# Fitting an antibody Fv to a Fusobacterium XRE family regulator

The site on this XRE family transcriptional regulator from Fusobacterium poses a problem of mixed chemistry. Its helices present leucines, isoleucines and a tyrosine alongside lysine and glutamate, so a binder must cover nonpolar surface while leaving charged groups either a partner or access to water.

Target: MKIGIQEYLENLFSSVDEIVDKKGVPIESFAKVGGLNVGTLKNKRFLWKQGQLPRKSTLLKIERAINFFTQN

Starting design: VH: EVQLVESGGGLVQPGGSLRLSCAASGFVFKLYTIHWVRQAPGKGLEWVAGIQVKKGDTYYADSVKGRFTISADTSKNTAYLQMNSLRAEDTAVYYCARSDYYDDKALAYWGQGTLVTVSS VL: DIQMTQSPSSLSASVGDRVTITCRASQFVSKDEVAWYQQKPGKAPKLLIYGTSNLQSGVPSRFSGSGSGTDFTLTISSLQPEDFATYYCQQTKDYPLTFGQGTKVEIK

Predicted starting complex, target first:
Amino acid sequence: MKIGIQEYLENLFSSVDEIVDKKGVPIESFAKVGGLNVGTLKNKRFLWKQGQLPRKSTLLKIERAINFFTQN
Amino acid sequence: EVQLVESGGGLVQPGGSLRLSCAASGFVFKLYTIHWVRQAPGKGLEWVAGIQVKKGDTYYADSVKGRFTISADTSKNTAYLQMNSLRAEDTAVYYCARSDYYDDKALAYWGQGTLVTVSS
Amino acid sequence: DIQMTQSPSSLSASVGDRVTITCRASQFVSKDEVAWYQQKPGKAPKLLIYGTSNLQSGVPSRFSGSGSGTDFTLTISSLQPEDFATYYCQQTKDYPLTFGQGTKVEIK
């Protein structure tokens, strides 16, 4: 059952979009907090939003950054 | 890093009510499905309820429909199981479990459980 | 609802033995819709296998899963002392989620 992966990615990147695009957090700051490579995030974000699955370690780093900027 | 901590178990009389809590940390709470699974003493595992945290969709085992309500509070990173009209057969250790990104129905992380005893 | 029936209910085996536990679904289950769990006394269950054959992170490679349709298996290729536990299958096809009744593995 692969539907969960697609929903997970959609929800994950909706949270990234909220922080980076809507709240205006610089993508460099988002990447730094998560321990992500800035170039990789900039270059692959669109592909990941289209369903290309990042490595699990990358997903965890993205979640870490989301949690920091949502203060939750 | 992923942690789930159940609380709220105890002794309650038949017909009584109890609310269990599952405090979550180490992940983005709203991205996942939270489940309750119970295990009666000496018995196997029984899935009880699930909630897709962001969407709010809820699911229940037939044995608990109408009596139990699962909910989640994203501001507290906590899921709840409200148990009403309790019966002796509800006596069990109740586990909170989290799905992983690859499947909302596979239970990748589990808490330590909280005991509910329904007895006169 | 989908019932999952495990066999055997218990078994004894020696360290080094190959152990096979089977699980039968009451309805067709796709080849990626079964999970397996290990539970030791006094502990919460631990996910071993998801999607019928995918090894969860941190699970030793001696564990493997296979199956399709209604028949699924968990195999431990070389039983170790720490594998003393009860094992459960679970279908991940539909709500309500359902588990097999468990298989207790004792090491002799």
């Amino acid at each position: 059952m692969k539907i969960g992966i697609q929903e997970y990615l959609e929800n994950l990147f909706s949270s990234v979009d909220e922080i980076v695009d809507k709240k205006g957090v610089p993508i460099e700051s988002f990447a730094k907090v998560g321990g992500l490579n800035v170039g990789t995030l900039k270059n692959k974000r669109f592909l990941w939003k289209q369903g290309q699955l990042p490595r699990k370690s990358t997903l965890l780093k993205i979640e870490r950054a989301i949690n920091f900027f949502t203060q939750n | 890093e992923v942690q789930l901590v159940e609380s709220g178990g105890g002794l309650v009389q038949p017909g009584g009510s109890l609310r269990l809590s599952c405090a979550a940390s180490g992940f983005v709470f709203k991205l996942y499905t939270i489940h309750w699974v119970r295990q009666a003493p000496g018995k196997g595992l029984e899935w009880v309820a699930g909630i897709q945290v962001k969407k709010g969709d809820t699911y229940y085992a037939d044995s608990v429909k109408g009596r139990f309500t699962i909910s989640a509070d994203t501001s507290k990173n906590t899921a709840y199981l409200q148990m009403n009209s309790l019966r002796a057969e509800d006596t069990a250790v109740y586990y909170c479990a989290r799905s992983d990104y690859y499947d909302d129905k596979a239970l990748a992380y589990w808490g330590q459980g909280t005991l509910v005893t329904v007895s006169s | 609802d989908i019932q999952m029936t495990q066999s055997p209910s218990s078994l004894s085996a020696s360290v080094g033995d190959r152990v096979t536990i089977t699980c039968r679904a009451s309805q067709f289950v796709s080849k990626d819709e079964v999970a397996w769990y290990q539970q030791k006394p006094g502990k919460a269950p631990k996910l071993l296998i998801y999607g019928t054959s995918n090894l969860q992170s941190g699970v030793p490679s001696r564990f493997s899963g296979s199956g399709s349709g209604t028949d699924f298996t968990l195999t431990i290729s070389s039983l170790q002392p720490e594998d003393f536990a009860t094992y459960y299958c679970q279908q991940t096809k539909d709500y309500p989620l359902t588990f097999g009744q468990g298989t207790k593995v004792e090491i002799k």

Numbering runs sequentially along each chain, not by an antibody scheme, and binder residues are marked VH or VL. All structures and binding effects here are predicted by computation, and none is measured at the bench. Each step mutates the template, meaning the best design so far, and is compared with it.

## Step 1: VH Y101F

VH Y101F is computed to be unfavorable. The CDR-H3 tyrosine lies against target Y8, L53, K56 and L59, whereas the mutant cannot be placed reliably. Only a hydroxyl is removed, and it has no modelled hydrogen bond to the target, so the contacts leave the loss unexplained.

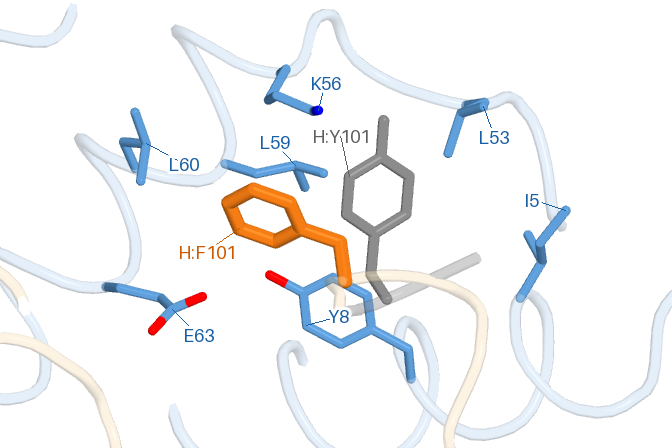
VH Y101F, with the old side chain gray, the new one orange and target residues, including Y8, L53, K56 and L59, blue. In every panel, a dashed line is a polar contact in that particular model; the discussion ignores those that don't recur across predictions.

## Step 2: VH K30L

VH K30L leaves predicted affinity about the same and is not kept. The CDR-H1 lysine grazes target S15, and leucine only brushes N11 and S15, probably burying little surface. Elsewhere some packing is gained, while the VH D100 salt bridge to target K56 is among the contacts lost.

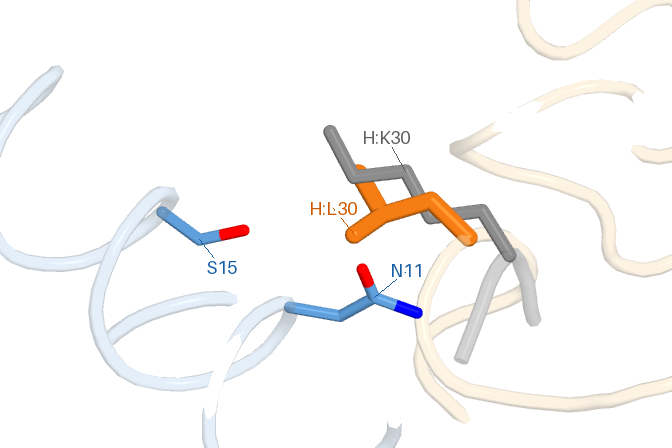
VH K30L beside target N11 and S15.

## Step 3: VH F27N/Y109K

VH F27N/Y109K is far inferior by the score. In the template, VH F27 skims target E63 and N67, and VH Y109 skims K56. The mutant has no dependable pose. These rings may support the binder's own loops, but their effects cannot be separated here.

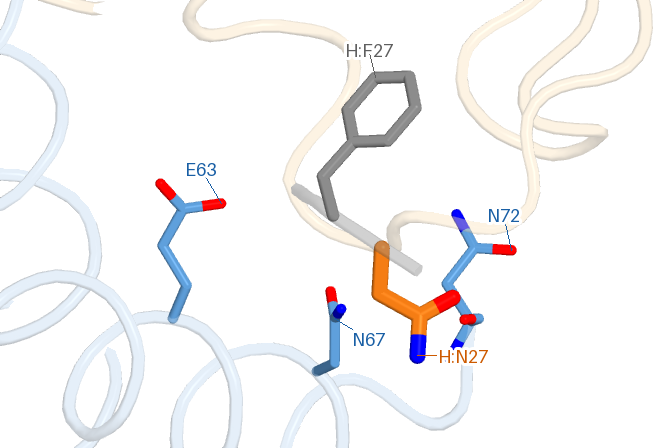
VH F27N laid onto the template's pose, near target E63, N67 and N72.

## Step 4: VL D32Q

Predicted affinity decreases with VL D32Q. The CDR-L1 aspartate sits just within reach of target K2, and the mutant's placement is uncertain. Neutral glutamine may give up a loose electrostatic attraction to that lysine.

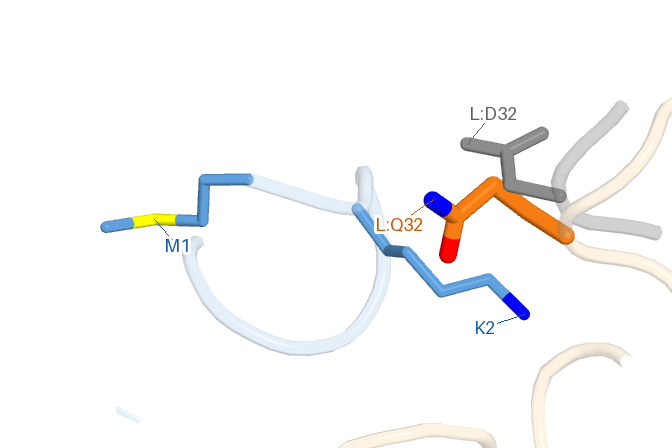
VL D32Q near target M1 and K2.

## Step 5: VH Y109R

VH Y109R is inferior by the score. The tyrosine at the base of CDR-H3 makes marginal contact with target K56, and arginine yields no reliable complex. Like the lysine in step 3, it may bring unwelcome positive charge near K56 or support the loop less well.

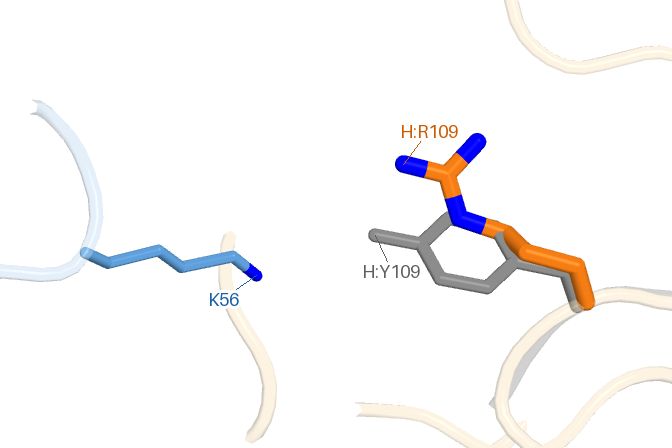
VH Y109R with target K56.

## Step 6: VH V28L

With VH V28L, predicted affinity decreases sharply. This CDR-H1 valine rests on target E63 and I66 while its backbone hydrogen-bonds to E63. The leucine mutant settles into no clear pose, suggesting that the short, beta-branched side chain suits a spot where the backbone comes so close.

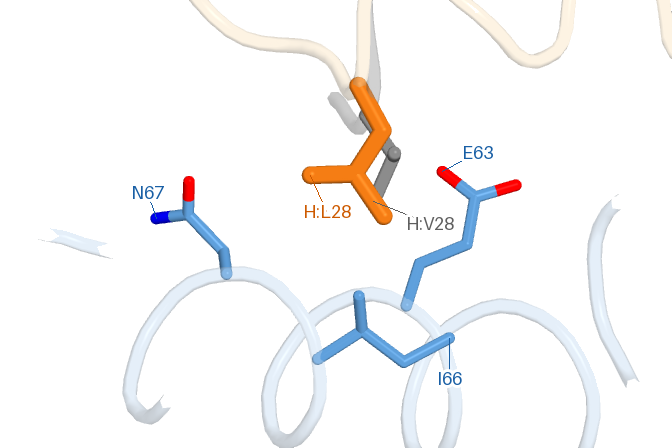
VH V28L alongside target E63, I66 and N67.

## Step 7: VH L31F

VH L31F is computed to be favorable and becomes the template. The CDR-H1 leucine contacts target Y8, N11, L12 and E63. Phenylalanine keeps these and reaches I66, so the larger ring plausibly fills the space between the helices better.

Nearby contacts also change. VH V28 gains target N67, VH Y101 trades target L53 for I5, and VH Y32 loses target Y8. VL D32 adds a backbone hydrogen bond to target K2.

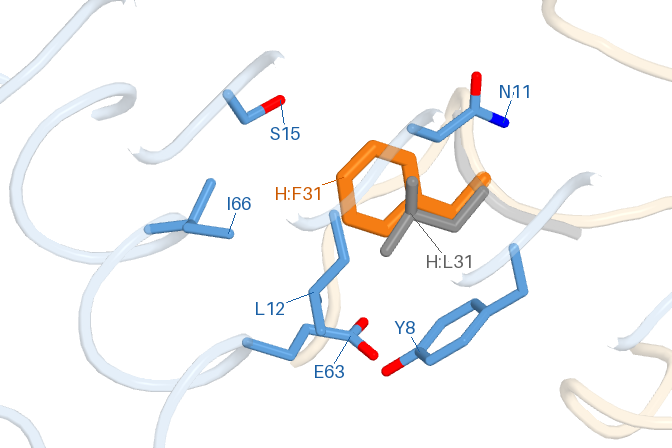
VH L31F among target Y8, N11, L12, E63 and I66.

## Step 8: VH Y32G

VH Y32G is computed to be strongly unfavorable. The CDR-H1 tyrosine both leans on target E63 and hydrogen-bonds to it, while the glycine mutant has no trustworthy placement. Removing the side chain probably deprives the carboxylate of a partner and loosens the loop.

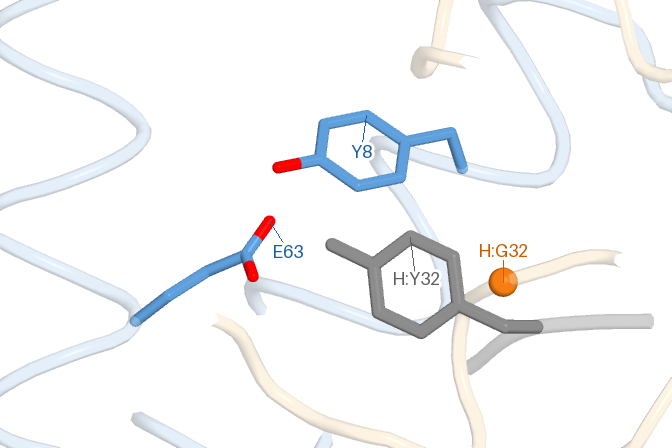
VH Y32G next to target Y8 and E63.

## Step 9: VH K54T

By the score, VH K54T is inferior. The CDR-H2 lysine hydrogen-bonds to target N11, but threonine makes no lasting target contact. Although it can also donate a hydrogen bond, it is likely too short to span the gap.

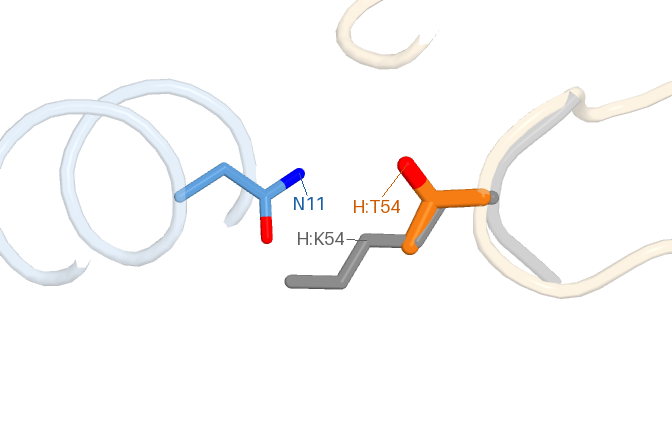
VH K54T and target N11.

## Step 10: VH D100K

Predicted affinity decreases greatly with VH D100K. This CDR-H3 aspartate forms a salt bridge with target K56 in the starting design, though it only grazes that lysine in the template. The mutant cannot be positioned with confidence, possibly because the charge reversal turns attraction into repulsion.

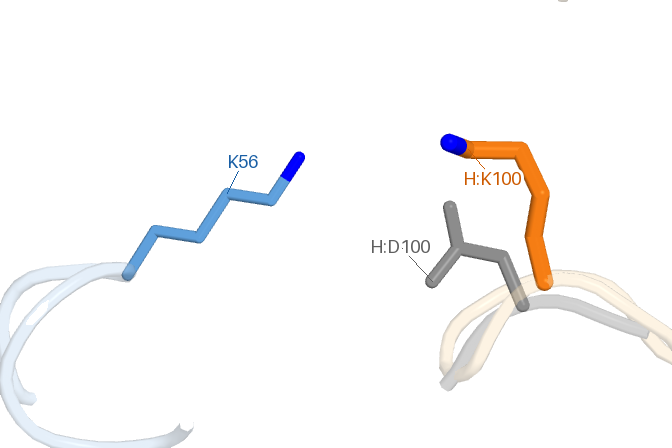
VH D100K near target K56.

## Step 11: VH Y59L/Y101F

Predicted affinity increases with VH Y59L/Y101F, and both mutations enter the template. In CDR-H2, VH Y59 has no consistent target contact, whereas leucine meets the nonpolar target M1. VH F101 retains the tyrosine's contacts with target I5, Y8, K56 and L59 and adds a backbone-to-backbone hydrogen bond with I5.

The contacts around the target's N-terminus reorganize. VH Q52, D57 and D104 now touch target I3, M1 and K2, respectively, while VH D103 and VL D32 lose their bonds to K2. Since VH Y101F alone is unfavorable in step 1, its effect may depend on its surroundings, or VH Y59L may outweigh it. Neither mutation is isolated on this template.

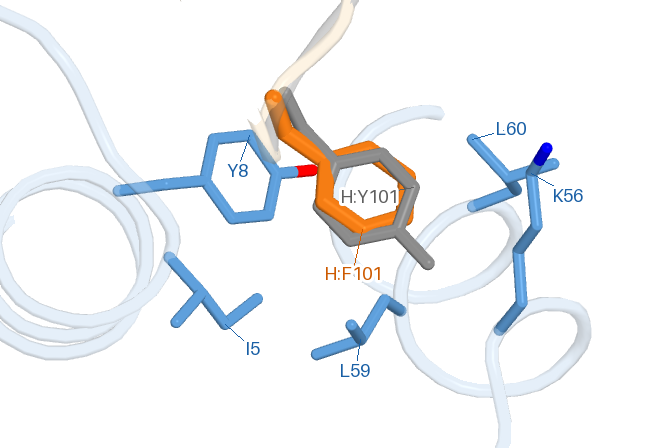
VH Y101F among target I5, Y8, K56 and L59.

## Step 12: VH D103S

VH D103S is about level by the score, so the template stands. Aspartate and serine both only brush target I3, suggesting that this CDR-H3 charge now matters little. VH Y32 regains target Y8, and the template's salt bridge from VH D100 to target K56 is lost.

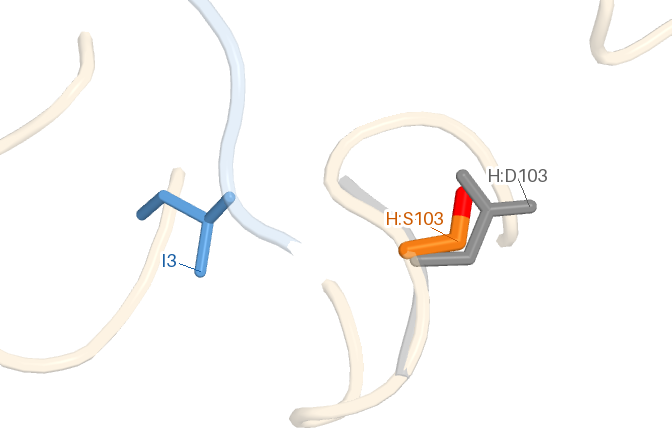
VH D103S beside target I3.

## Step 13: VL V29L

VL V29L is computed to be roughly neutral and is not carried forward. Neither side chain at this CDR-L1 position holds a contact with the target, consistent with a conservative swap away from the interface.

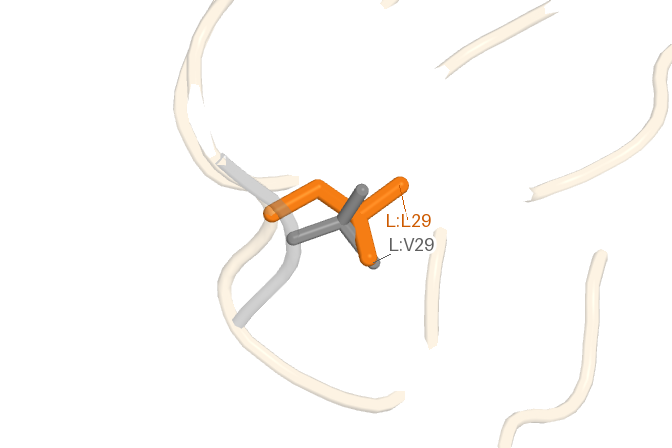
VL V29L, with no target residue close enough to draw.

## Step 14: VH D57Y

VH D57Y decreases predicted affinity. Both residues at this CDR-H2 position lie against target M1, so the ring finds no new partner. The VH D100 salt bridge to target K56 disappears, but it also does so in neutral steps, leaving the cause unclear.

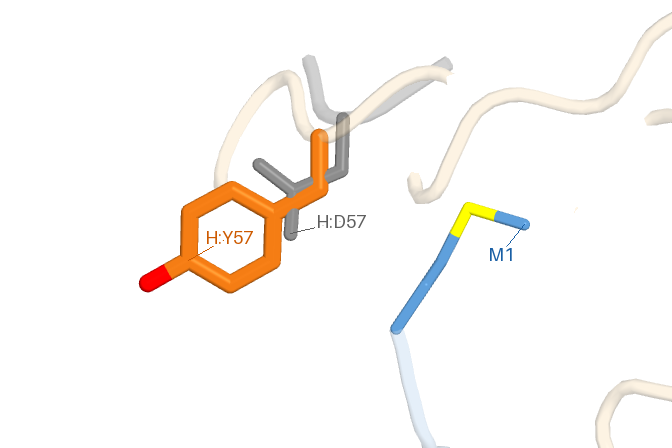
VH D57Y next to target M1.

## Step 15: VH L59W/F101I

The pair VH L59W/F101I is inferior by the score. Tryptophan loses the leucine's contact with target M1. Isoleucine keeps target Y8 and K56 and adds L60, but gives up L59 and I5, including the backbone hydrogen bond.

The pose shifts, and VH Q52, D57 and D104 lose their packing on the target's N-terminus as VH Y102 and D103 gain contacts. Both new residues are hydrophobic, so shape is the likelier problem, though either could be responsible.

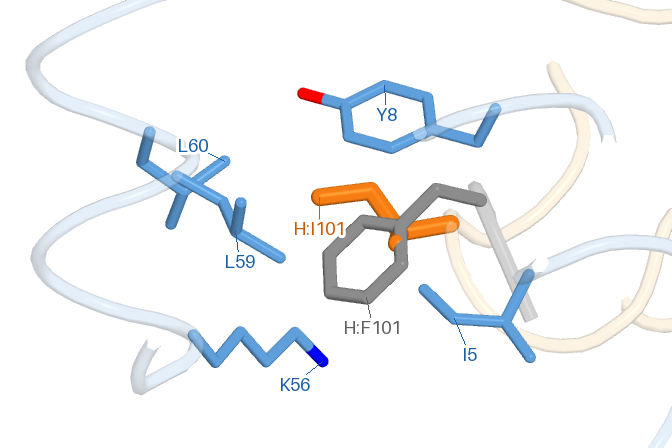
VH F101I with target I5, Y8, K56, L59 and L60.

## Step 16: VH F27L/VL Y95L

VH F27L/VL Y95L is computed to be highly unfavorable. In the template, VH F27 lightly touches target E63 and N67, and VL Y95 in CDR-L3 rests against target M1. No convincing pose emerges with the leucines, which could reflect altered CDR-H1 shape, poorer cover for M1, or both.

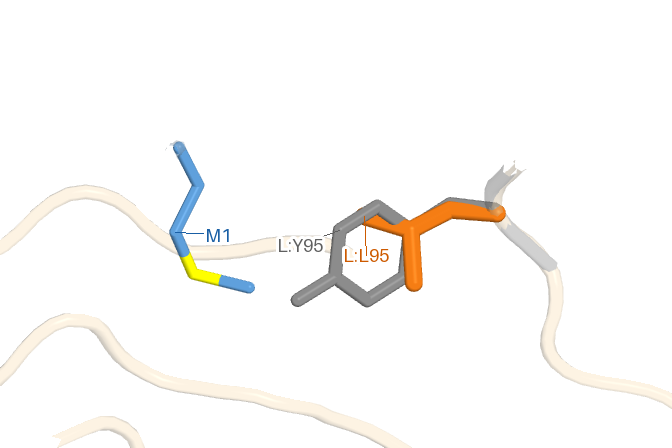
VL Y95L laid onto the template's pose, beside target M1.

## Step 17: VH F27S

VH F27S is far inferior by the score. Where phenylalanine only skims target E63 and N67, serine hydrogen-bonds to N67 and T70. However, the VH V28 backbone hydrogen bond moves from target E63 to N67, VH F31 loses target E63, and VH F101 loses its packing against target I5.

The ring probably holds CDR-H1 in register. New hydrogen bonds at an exposed edge may gain little, because they replace bonds to water.

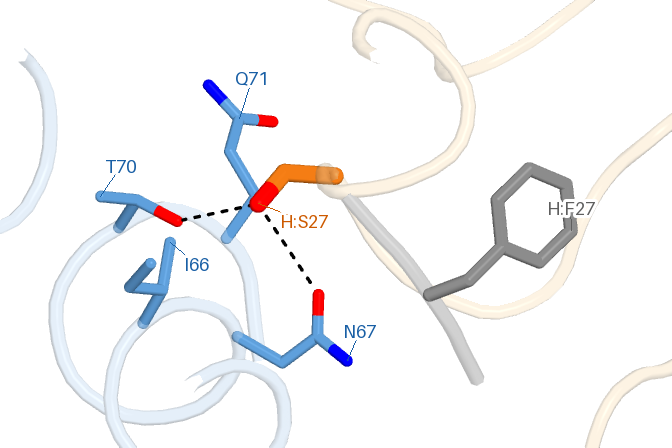
VH F27S, with the old binder laid onto the new pose, near target I66, N67, T70 and Q71.

## Step 18: VH Y102R

VH Y102R is superior by the score and joins the template. The CDR-H3 tyrosine only grazes target I3, G4 and I5. Arginine sits close to the like-charged target K56, and the salt bridges from VH K55 to target E7 and from VH D100 to target K56 are lost. These changes would ordinarily look costly, so the contacts do not explain the gain.

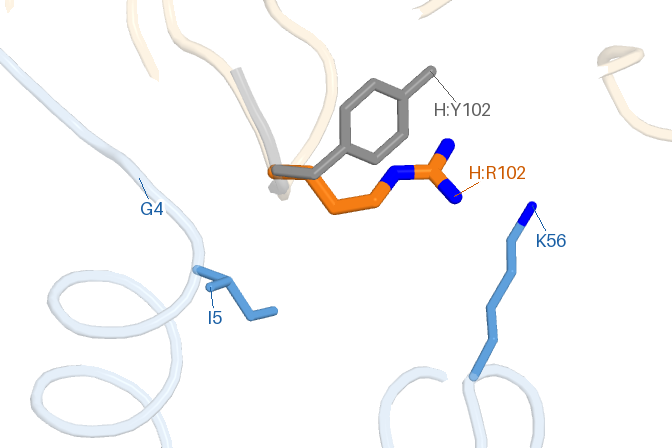
VH Y102R near target G4, I5 and K56.

## The design carrying VH L31F/Y59L/Y101F/Y102R

This is the best design overall. It is far superior to the start by the score, and its interface is predicted with confidence.

Final design: VH: EVQLVESGGGLVQPGGSLRLSCAASGFVFKFYTIHWVRQAPGKGLEWVAGIQVKKGDTLYADSVKGRFTISADTSKNTAYLQMNSLRAEDTAVYYCARSDFRDDKALAYWGQGTLVTVSS VL: DIQMTQSPSSLSASVGDRVTITCRASQFVSKDEVAWYQQKPGKAPKLLIYGTSNLQSGVPSRFSGSGSGTDFTLTISSLQPEDFATYYCQQTKDYPLTFGQGTKVEIK

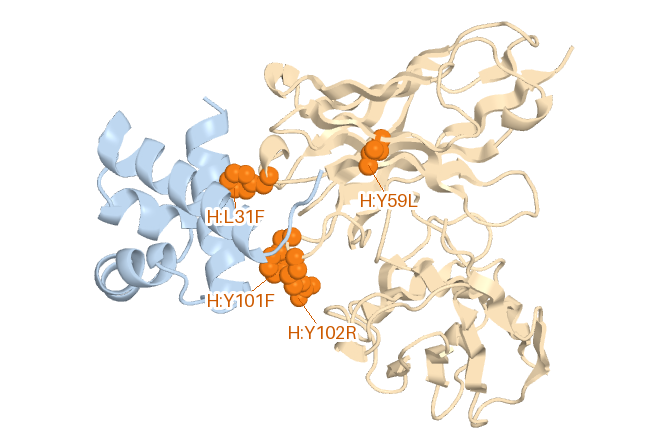
The whole final complex, with the target pale blue, the binder pale orange and the side chains that differ from the start as orange spheres.

## What this target wants from a binder

The predictions favor aromatic rings on the target's helices, with VH F31 over target Y8, L12 and I66 and VH F101 over target I5, Y8, K56 and L59. Phenylalanine at VH 101 is favored only in the company of VH F31 and L59. Target E63 is well served by the backbone of a compact VH V28 and by VH Y32, while target N11 pairs with the long, polar VH K54. VH F27 is worth retaining despite its scant contact, since every design that replaces it fares far worse.

At the target's N-terminus, the favored arrangement surrounds M1 with VH Q52, D57 and L59 and VL Y95, while VH D104 hydrogen-bonds to the backbone of target I3.

The predictions disfavor extra bulk at VH 28 or 57, shorter side chains at VH 32 or 54, and hydrogen bonds gained at the expense of central packing. Charge has to be judged by position: lysine at VH 100, arginine at VH 109 and neutral glutamine at VL 32 all decrease predicted affinity, whereas arginine at VH 102 increases it.